# Tuning a minibinder against the bacterial protein YoeB

The surface this binder covers on YoeB, a putative bacterial mRNA interferase, consists mainly of a strand near the N terminus and two neighboring helices. Aliphatic and aromatic side chains run across it, with charged residues around them. The binder is helical and 89 residues long.

Target sequence: MSFHIEFSQEALDELKFYKDSGNKKLYKKIFDLISSISETPFSGIGKPEPLKNNLSGFGSRRINKEYRLVYKIKNDTIEILSIKGHYTN

Starting binder: MSAEEWLRRYEARGIYNEQRFQDLVLFLVPLILAALEADPGARGEARRLLRRALRFMERIYRRYSPRATPEERRFMREELEDLRRLLRQ

Structure prediction before any mutation:
């Protein structure tokens, strides 16, 4: 099942910061993770984990030792909430 | 989900604001370029999708620019020119 991807403004600001800073390796990793999430939200690369409880629909994928991609699944849409992994629940 | 399906879904929602423009610039266009890098034989299809994305970005700019800030207009014009330049190669 493939999902529609939406981005929060926080996630977009983070993407722009990485694009402007020239951090191409981080940016490419983020793309690989988003593509994997869109195909299999809770399996694949990045050590996927549901956040707190499965009923919330939140998940994360590890980008590196400092950052993780946090997302929420609702119906056929995945919203990328944060790329630095900071999301309060 | 393929880059073409992402683009089709964005087009169908008919949202003409700066955030949707950012979705195209920061997610969709780089996704198409990454797919081309992984499969150079897809150059024709990748360029076709990039032209379609460009047309949608231009529609967003036309519809949004009257209410855009000067900074938003500068951002959108610069990104449009960058993509046009890439497609002229």
């Amino acid at each position: 099942m493939s999902f529609h991807i939406e981005f929060s403004q926080e996630a977009l600001d983070e993407l722009k910061f990485y694009k402007d800073s020239g951090n191409k390796k981080l940016y490419k990793k983020i793309f690989d993770l988003i593509s994997s999430i869109s195909e299999t939200p809770f399996s694949g690369i990045g050590k996927p984990e549901p956040l707190k409880n499965n009923l919330s629909g939140f998940g994360s994928r590890r980008i590196n030792k400092e950052y993780r991609l946090v997302y929420k699944i609702k119906n056929d849409t995945i919203e990328i909430l944060s790329i630095k992994g900071h999301y309060t629940n | 989900m393929s880059a073409e399906e992402w683009l089709r879904r964005y087009e169908a929602r008919g949202i003409y604001n700066e955030q949707r423009f950012q979705d195209l610039v920061l997610f969709l266009v780089p996704l198409i370029l990454a797919a081309l890098e992984a499969d150079p034989g897809a150059r024709g299809e990748a360029r076709r999708l990039l032209r379609r994305a460009l047309r949608f970005m231009e529609r967003i700019y036309r519809r949004y620019s009257p209410r855009a800030t000067p900074e938003e207009r500068r951002f959108m014009r610069e990104e449009l020119e960058d993509l046009r330049r890439l497609l002229r190669q």

All structures and changes in binding here are predicted, not measured. Each variant is built on and compared with the working design, meaning the best one so far. Mutations are always in the binder.

## 1. Glutamine 22 to methionine

Gln22, on the binder's second helix, rests against target Leu12. The mutation likely disfavors complex formation. No reliable pose emerges, so it is unclear why a greasier side chain does poorly beside a leucine.

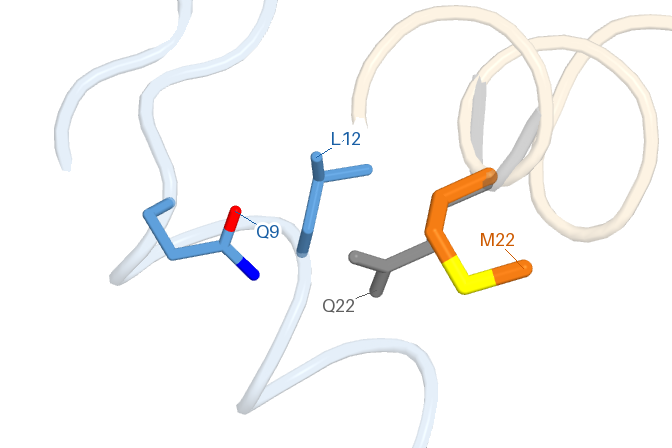
Glutamine 22 (gray) to methionine (orange), overlaid on the earlier pose, with target Gln9 and Leu12 in blue. Here and below, any dashes link polar atoms that lie close in one sampled model; only those that persist from model to model count as bonds in the text.

## 2. Tyrosine 10 to glutamine, arginine 13 to isoleucine, leucine 26 to phenylalanine

On the binder's first helix, Tyr10 touches target His4 and hydrogen bonds to the backbone of target Ile5, while Arg13 forms a salt bridge with target Glu6. On the second, Leu26 lies against target Leu12, Leu15 and Lys16, and its backbone hydrogen bonds to target Tyr27.

With these mutations installed, the binder is expected to prove inferior. Its placement is uncertain, and the blame cannot be divided among the three.

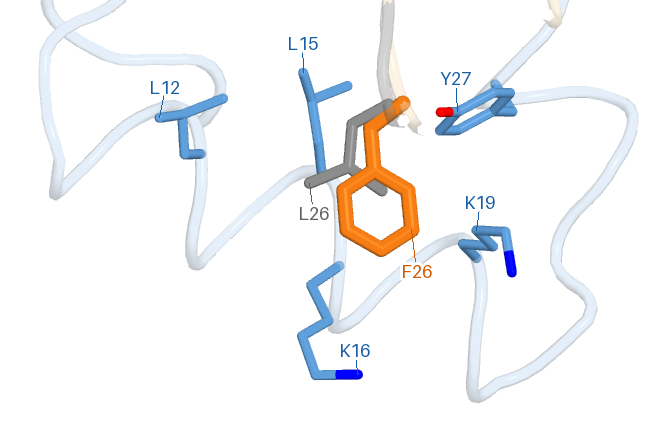
Leucine 26 to phenylalanine, overlaid near target Leu12, Leu15 and Lys16.

## 3. Leucine 26 to glutamate

Here binder Leu26, which covers target Leu12, Leu15 and Lys16, changes alone. Against the working design, the variant loses on predicted affinity. There is no dependable structure, but burying a carboxylate against two leucines would plausibly cost more than a nearby lysine repays.

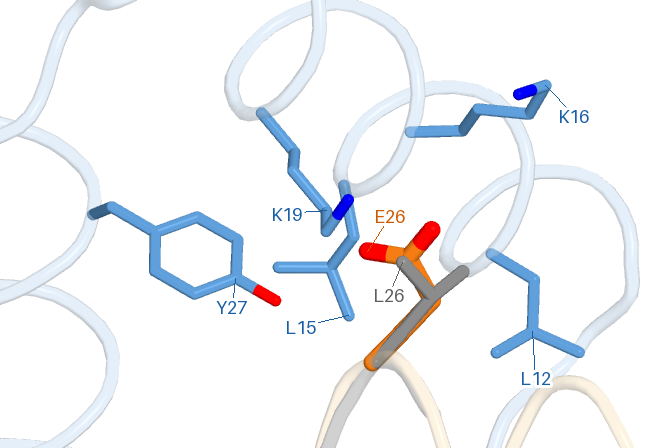
Leucine 26 to glutamate, overlaid near target Leu12, Leu15 and Lys16.

## 4. Glutamate 79 to aspartate

Glu79, on the binder's fourth helix, only grazes target Lys19. Shortening it likely works against complex formation. The charge is preserved and the new pose is unresolved, so the contacts offer no explanation.

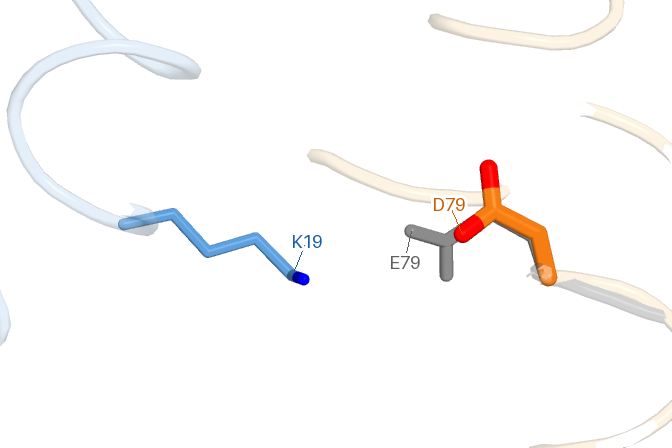
Glutamate 79 to aspartate, overlaid near target Lys19.

## 5. Leucine 26 to isoleucine

Binder Leu26 meets the target helix bearing Leu12 and Leu15. With its isomer installed, the design is predicted to be a poorer binder. No trustworthy pose results; perhaps branching next to the backbone fits less well, even at equal size.

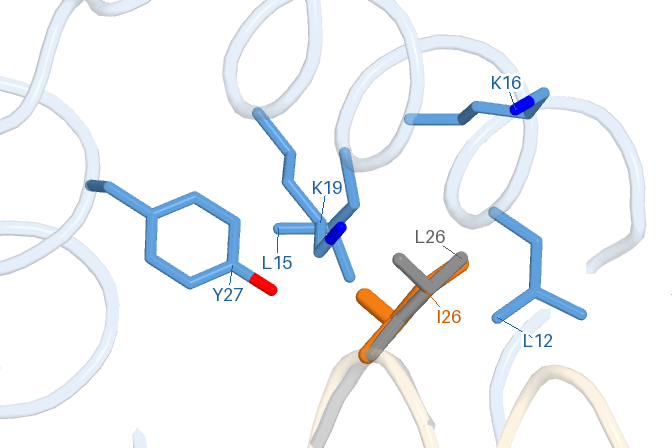
Leucine 26 to isoleucine, overlaid near target Leu12, Leu15 and Lys16.

## 6. Phenylalanine 27 to lysine

Phe27, on the binder's second helix, nestles among target Ile5, Phe7, Phe31 and Ile34. The lysine variant trails the working design in computed affinity. Its contacts are uncertain, but trading a ring for a charge in such an oily pocket probably sacrifices packing and adds a desolvation cost.

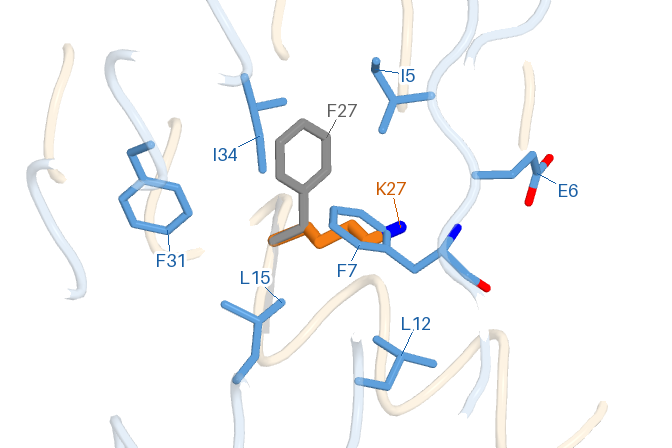
Phenylalanine 27 to lysine, overlaid among target Ile5, Phe7, Phe31 and Ile34.

## 7. Leucine 26 to valine

Binder Leu26 reaches across to target Leu12, Leu15 and Lys16. Valine likely disfavors complex formation, and the starting sequence remains the working design. Without a firm pose, I can only infer that valine is too short and, like isoleucine, less comfortable in a helix.

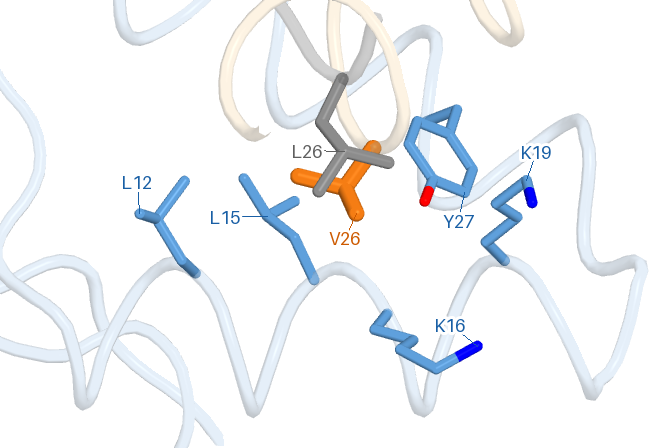
Leucine 26 to valine, beside target Leu12, Leu15 and Lys16.

## 8. Alanine 34 to phenylalanine

Ala34, farther along the binder's second helix, has no lasting contact with the target. With phenylalanine installed, the binder is predicted to be far superior, and this becomes the working design.

The ring lies against target Tyr27, Lys28 and Phe31, probably extending the hydrophobic interface onto surface that a methyl group cannot reach. That apparently outweighs two lost contacts, binder Met1 with target Phe3 and binder Phe27 with target Ile5.

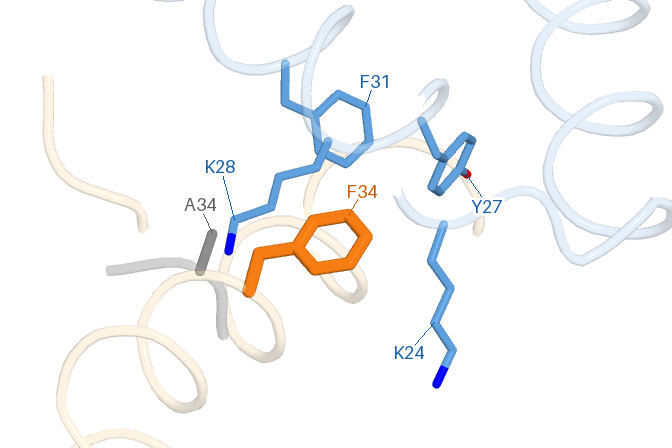
Alanine 34 to phenylalanine, beside target Tyr27, Lys28 and Phe31.

## 9. Tryptophan 6 to arginine, phenylalanine 27 to valine, leucine 31 to lysine

Trp6, on the binder's first helix, touches target Ile5 and Ser38. Binder Phe27 meets target Phe7, Phe31 and Ile34, and binder Leu31 also leans on target Phe31. Against the working design, this variant loses heavily on predicted affinity. It cannot be placed reliably. Shrinking one hydrophobic side chain and charging two others probably strips away packing, though their shares are unknown.

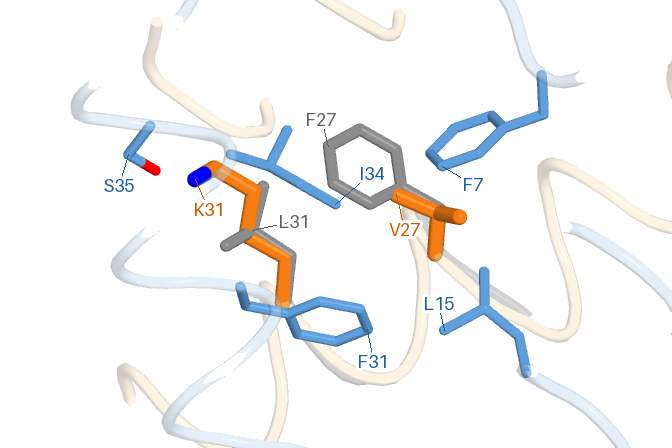
Phenylalanine 27 to valine and leucine 31 to lysine, overlaid near target Phe7, Phe31 and Ile34.

## 10. Glutamate 79 to aspartate

This mutation returns in the binder carrying Phe34, where Glu79 still just brushes target Lys19. It likely disfavors complex formation strongly. Again no clear pose emerges, and so faint a contact does not account for the loss.

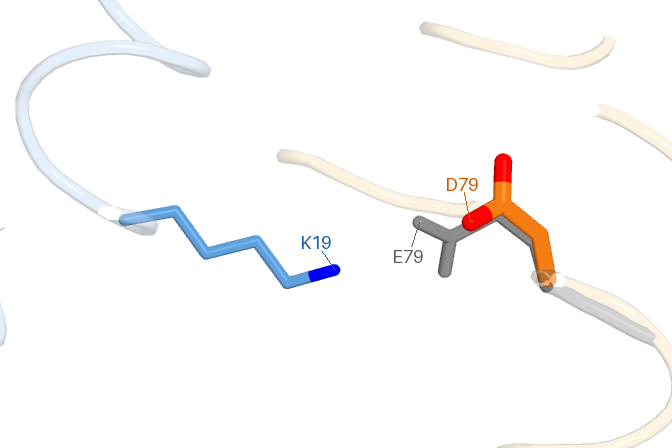
Glutamate 79 to aspartate, overlaid beside target Lys19.

## 11. Proline 30 to leucine

Pro30 sits within the binder's second helix, against target Tyr27 and Phe31. With leucine installed, the binder is expected to be much worse. The new geometry is uncertain. Proline usually disturbs a helix, but here its compact ring, or the bend it encourages, may suit the two aromatics.

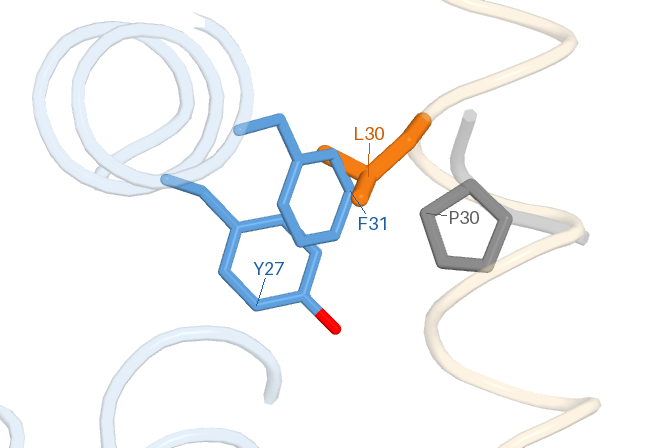
Proline 30 to leucine, overlaid near target Tyr27 and Phe31.

## 12. Arginine 9 to lysine, phenylalanine 27 to asparagine, glutamate 79 to isoleucine

Arg9, on the binder's first helix, touches target His4 and hydrogen bonds to the backbone of target Ser2. Binder Phe27 occupies the hydrophobic pocket, and binder Glu79 skims target Lys19. The variant falls far behind the working design in modelled affinity and has no settled pose. A polar amide in the pocket is a reasonable suspect, but any of the three could contribute.

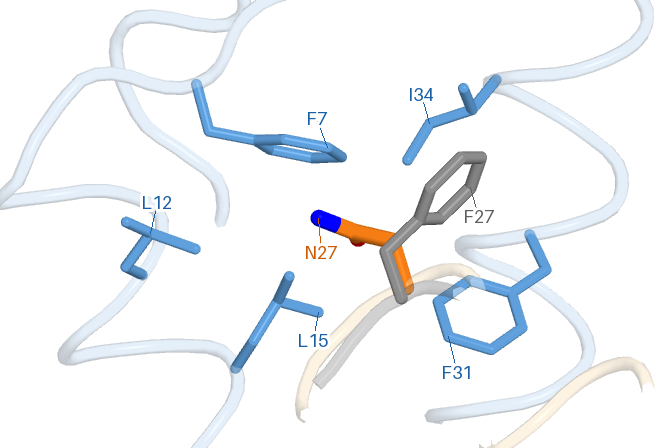
Phenylalanine 27 to asparagine, overlaid among target Phe7, Phe31 and Ile34.

## 13. Phenylalanine 27 to methionine

The ring of binder Phe27 contacts target Phe7, Phe31 and Ile34. Methionine likely makes complex formation less favorable.

It keeps target Phe7 and Phe31 but exchanges Ile34 for Leu15. Other contacts shift too: binder Leu26 loses target Leu15, binder Trp6 leaves target Ser38 for Phe7 and Ile34, and binder Met1 gains target Ile5. A flexible chain seems to fill this pocket less well than a flat ring.

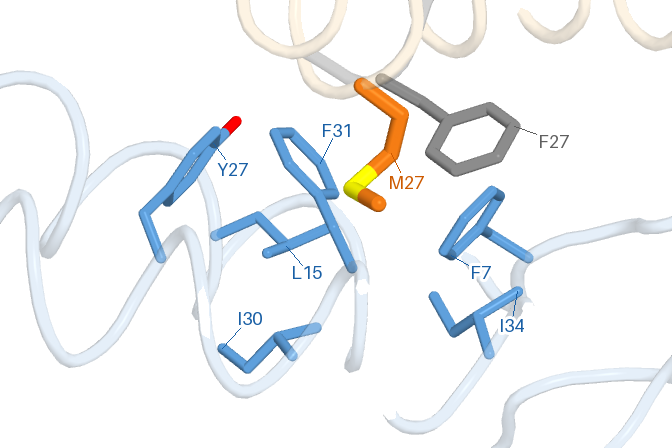
Phenylalanine 27 to methionine, among target Phe7, Leu15, Phe31 and Ile34.

## 14. Glutamate 79 to tryptophan

Binder Glu79 lies at the fringe of the interface, just reaching target Lys19. With tryptophan there, the binder is predicted to be markedly inferior. Added bulk or lost charge could matter, but there is no credible pose to decide between them.

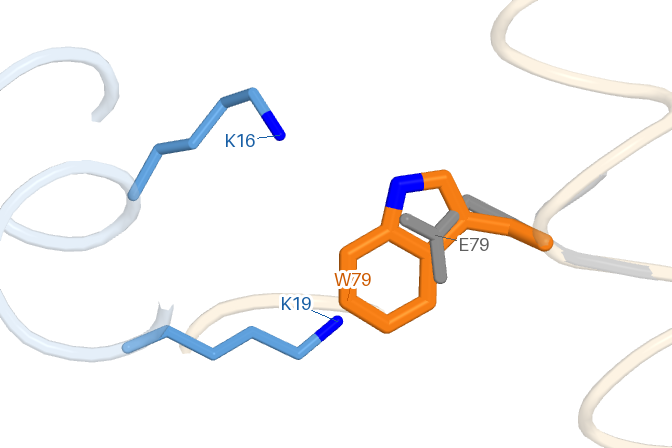
Glutamate 79 to tryptophan, overlaid near target Lys16 and Lys19.

## 15. Glutamate 79 to arginine

This reverses the charge of binder Glu79 at its glancing contact with target Lys19. Against the working design, the variant loses badly on computed affinity, and its placement is unclear. Repulsion is conceivable, but aspartate keeps the negative charge and also loses, so the position's sensitivity remains unexplained.

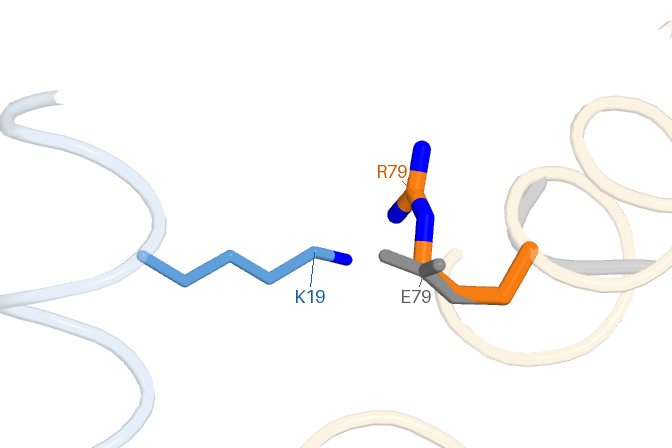
Glutamate 79 to arginine, overlaid near target Lys19.

## 16. Aspartate 23 to serine

Asp23, on the binder's second helix, holds its negative charge close to target Glu6. Serine likely favors complex formation by a wide margin, and it joins the working design. It makes only light contact with target Phe7 and Leu12, so the gain probably comes from removing a poorly placed charge while adding no bulk.

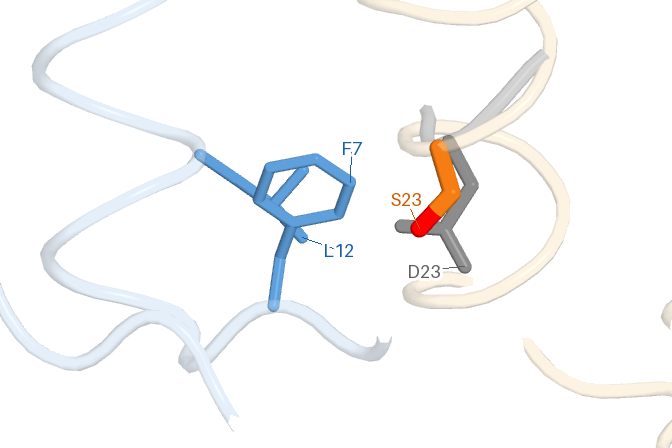
Aspartate 23 to serine, beside target Phe7 and Leu12.

## 17. Serine 23 to lysine

Binder Ser23 sits lightly against target Phe7 and Leu12. With lysine installed, the binder is expected to prove far inferior.

Yet the lysine forms a salt bridge with target Glu6 and presses against target Phe7 and Leu12, while binder Trp6 gains target His4. These contacts alone do not explain the loss. Crowding, or partial burial of a charge, may cost more than the salt bridge returns.

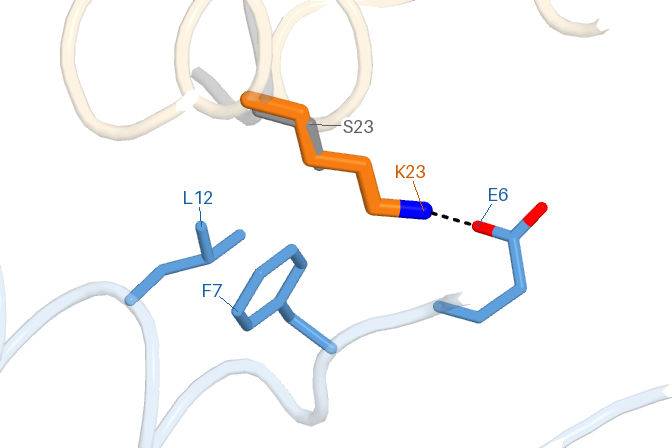
Serine 23 to lysine, beside target Glu6, Phe7 and Leu12.

## 18. Tyrosine 10 to serine, arginine 13 to glutamate, aspartate 82 to glutamate

Binder Tyr10 touches target His4 and hydrogen bonds to the backbone of target Ile5. Binder Arg13 rests on and hydrogen bonds to that histidine, and pairs with target Glu6. Asp82, on the binder's fourth helix, has no stable target contact. Against the working design, the variant wins on predicted affinity, and all three mutations carry forward.

Binder Ser10 and Glu82 make no persistent contacts, binder Glu13 puts a like charge near target Glu6, and binder Arg20 loses its salt bridge to that residue. However, binder Trp6 now touches target His4 and hydrogen bonds to the backbone of target Ile5, while binder Met1 moves from target Ser2 to Ile5. Tryptophan taking over the tyrosine's role may explain the gain, but no single mutation can be credited.

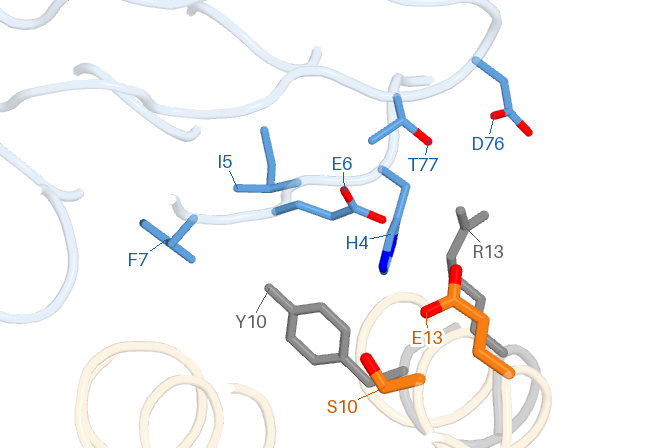
Arginine 13 to glutamate and tyrosine 10 to serine, near target His4, Ile5 and Glu6.

## 19. Phenylalanine 27 to tyrosine

In this working design, binder Phe27 touches target Ile5, Phe7, Phe31 and Ile34. Tyrosine likely leaves complex formation about the same, so phenylalanine stays. The new ring keeps all four contacts, while binder Met1 shifts from target Ile5 to Phe3. The pocket appears to want an aromatic ring and to tolerate the hydroxyl.

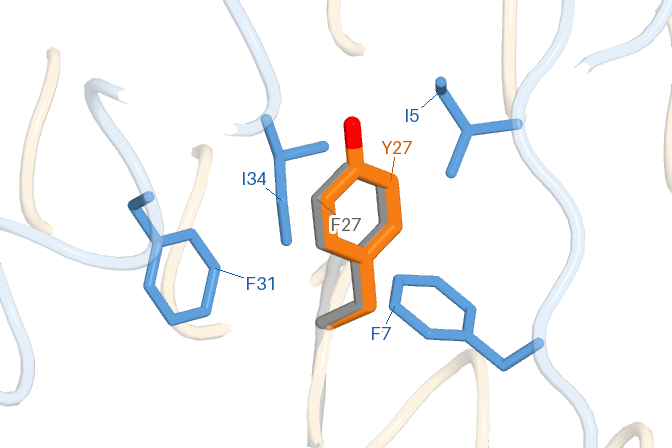
Phenylalanine 27 to tyrosine, among target Ile5, Phe7, Phe31 and Ile34.

## What this target wants from a binder

The best design overall is variant 18, predicted to bind far better than the start. It combines alanine 34 to phenylalanine and aspartate 23 to serine with that variant's three mutations.

Final binder: MSAEEWLRRSEAEGIYNEQRFQSLVLFLVPLILFALEADPGARGEARRLLRRALRFMERIYRRYSPRATPEERRFMREELEELRRLLRQ

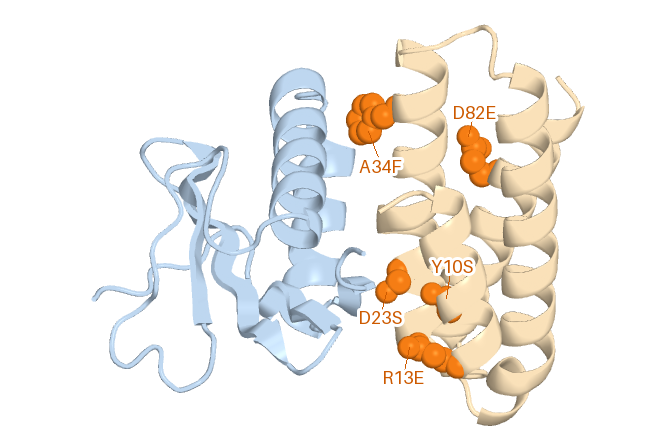
The final complex, with the target pale blue, the binder pale orange and side chains that differ from the start as orange spheres.

The predictions favor a closely fitted hydrophobic face on the binder's second helix. That means leucine at 26 against target Leu12 and Leu15, phenylalanine or tyrosine at 27 in the pocket around target Phe7 and Ile34, and proline at 30 with phenylalanine at 34 over target Tyr27 and Phe31. Binder position 23 does best with small, neutral serine.

Polar contacts frame this face in the final model. Binder Trp6 and Gln19 hydrogen bond to the target strand's backbone, binder Gln22 to target Gln9, and binder Arg9 and Glu37 pair with target Asp76 and Lys24, respectively. Of these binder residues, only Gln22 is varied alone. The predictions also favor keeping binder Glu79, for reasons its contacts do not reveal.

They argue against charges at binder positions 23, 26 and 27, even one that forms a salt bridge, and against treating hydrophobic side chains as interchangeable at 26, 27 and 30, where shape appears to matter too.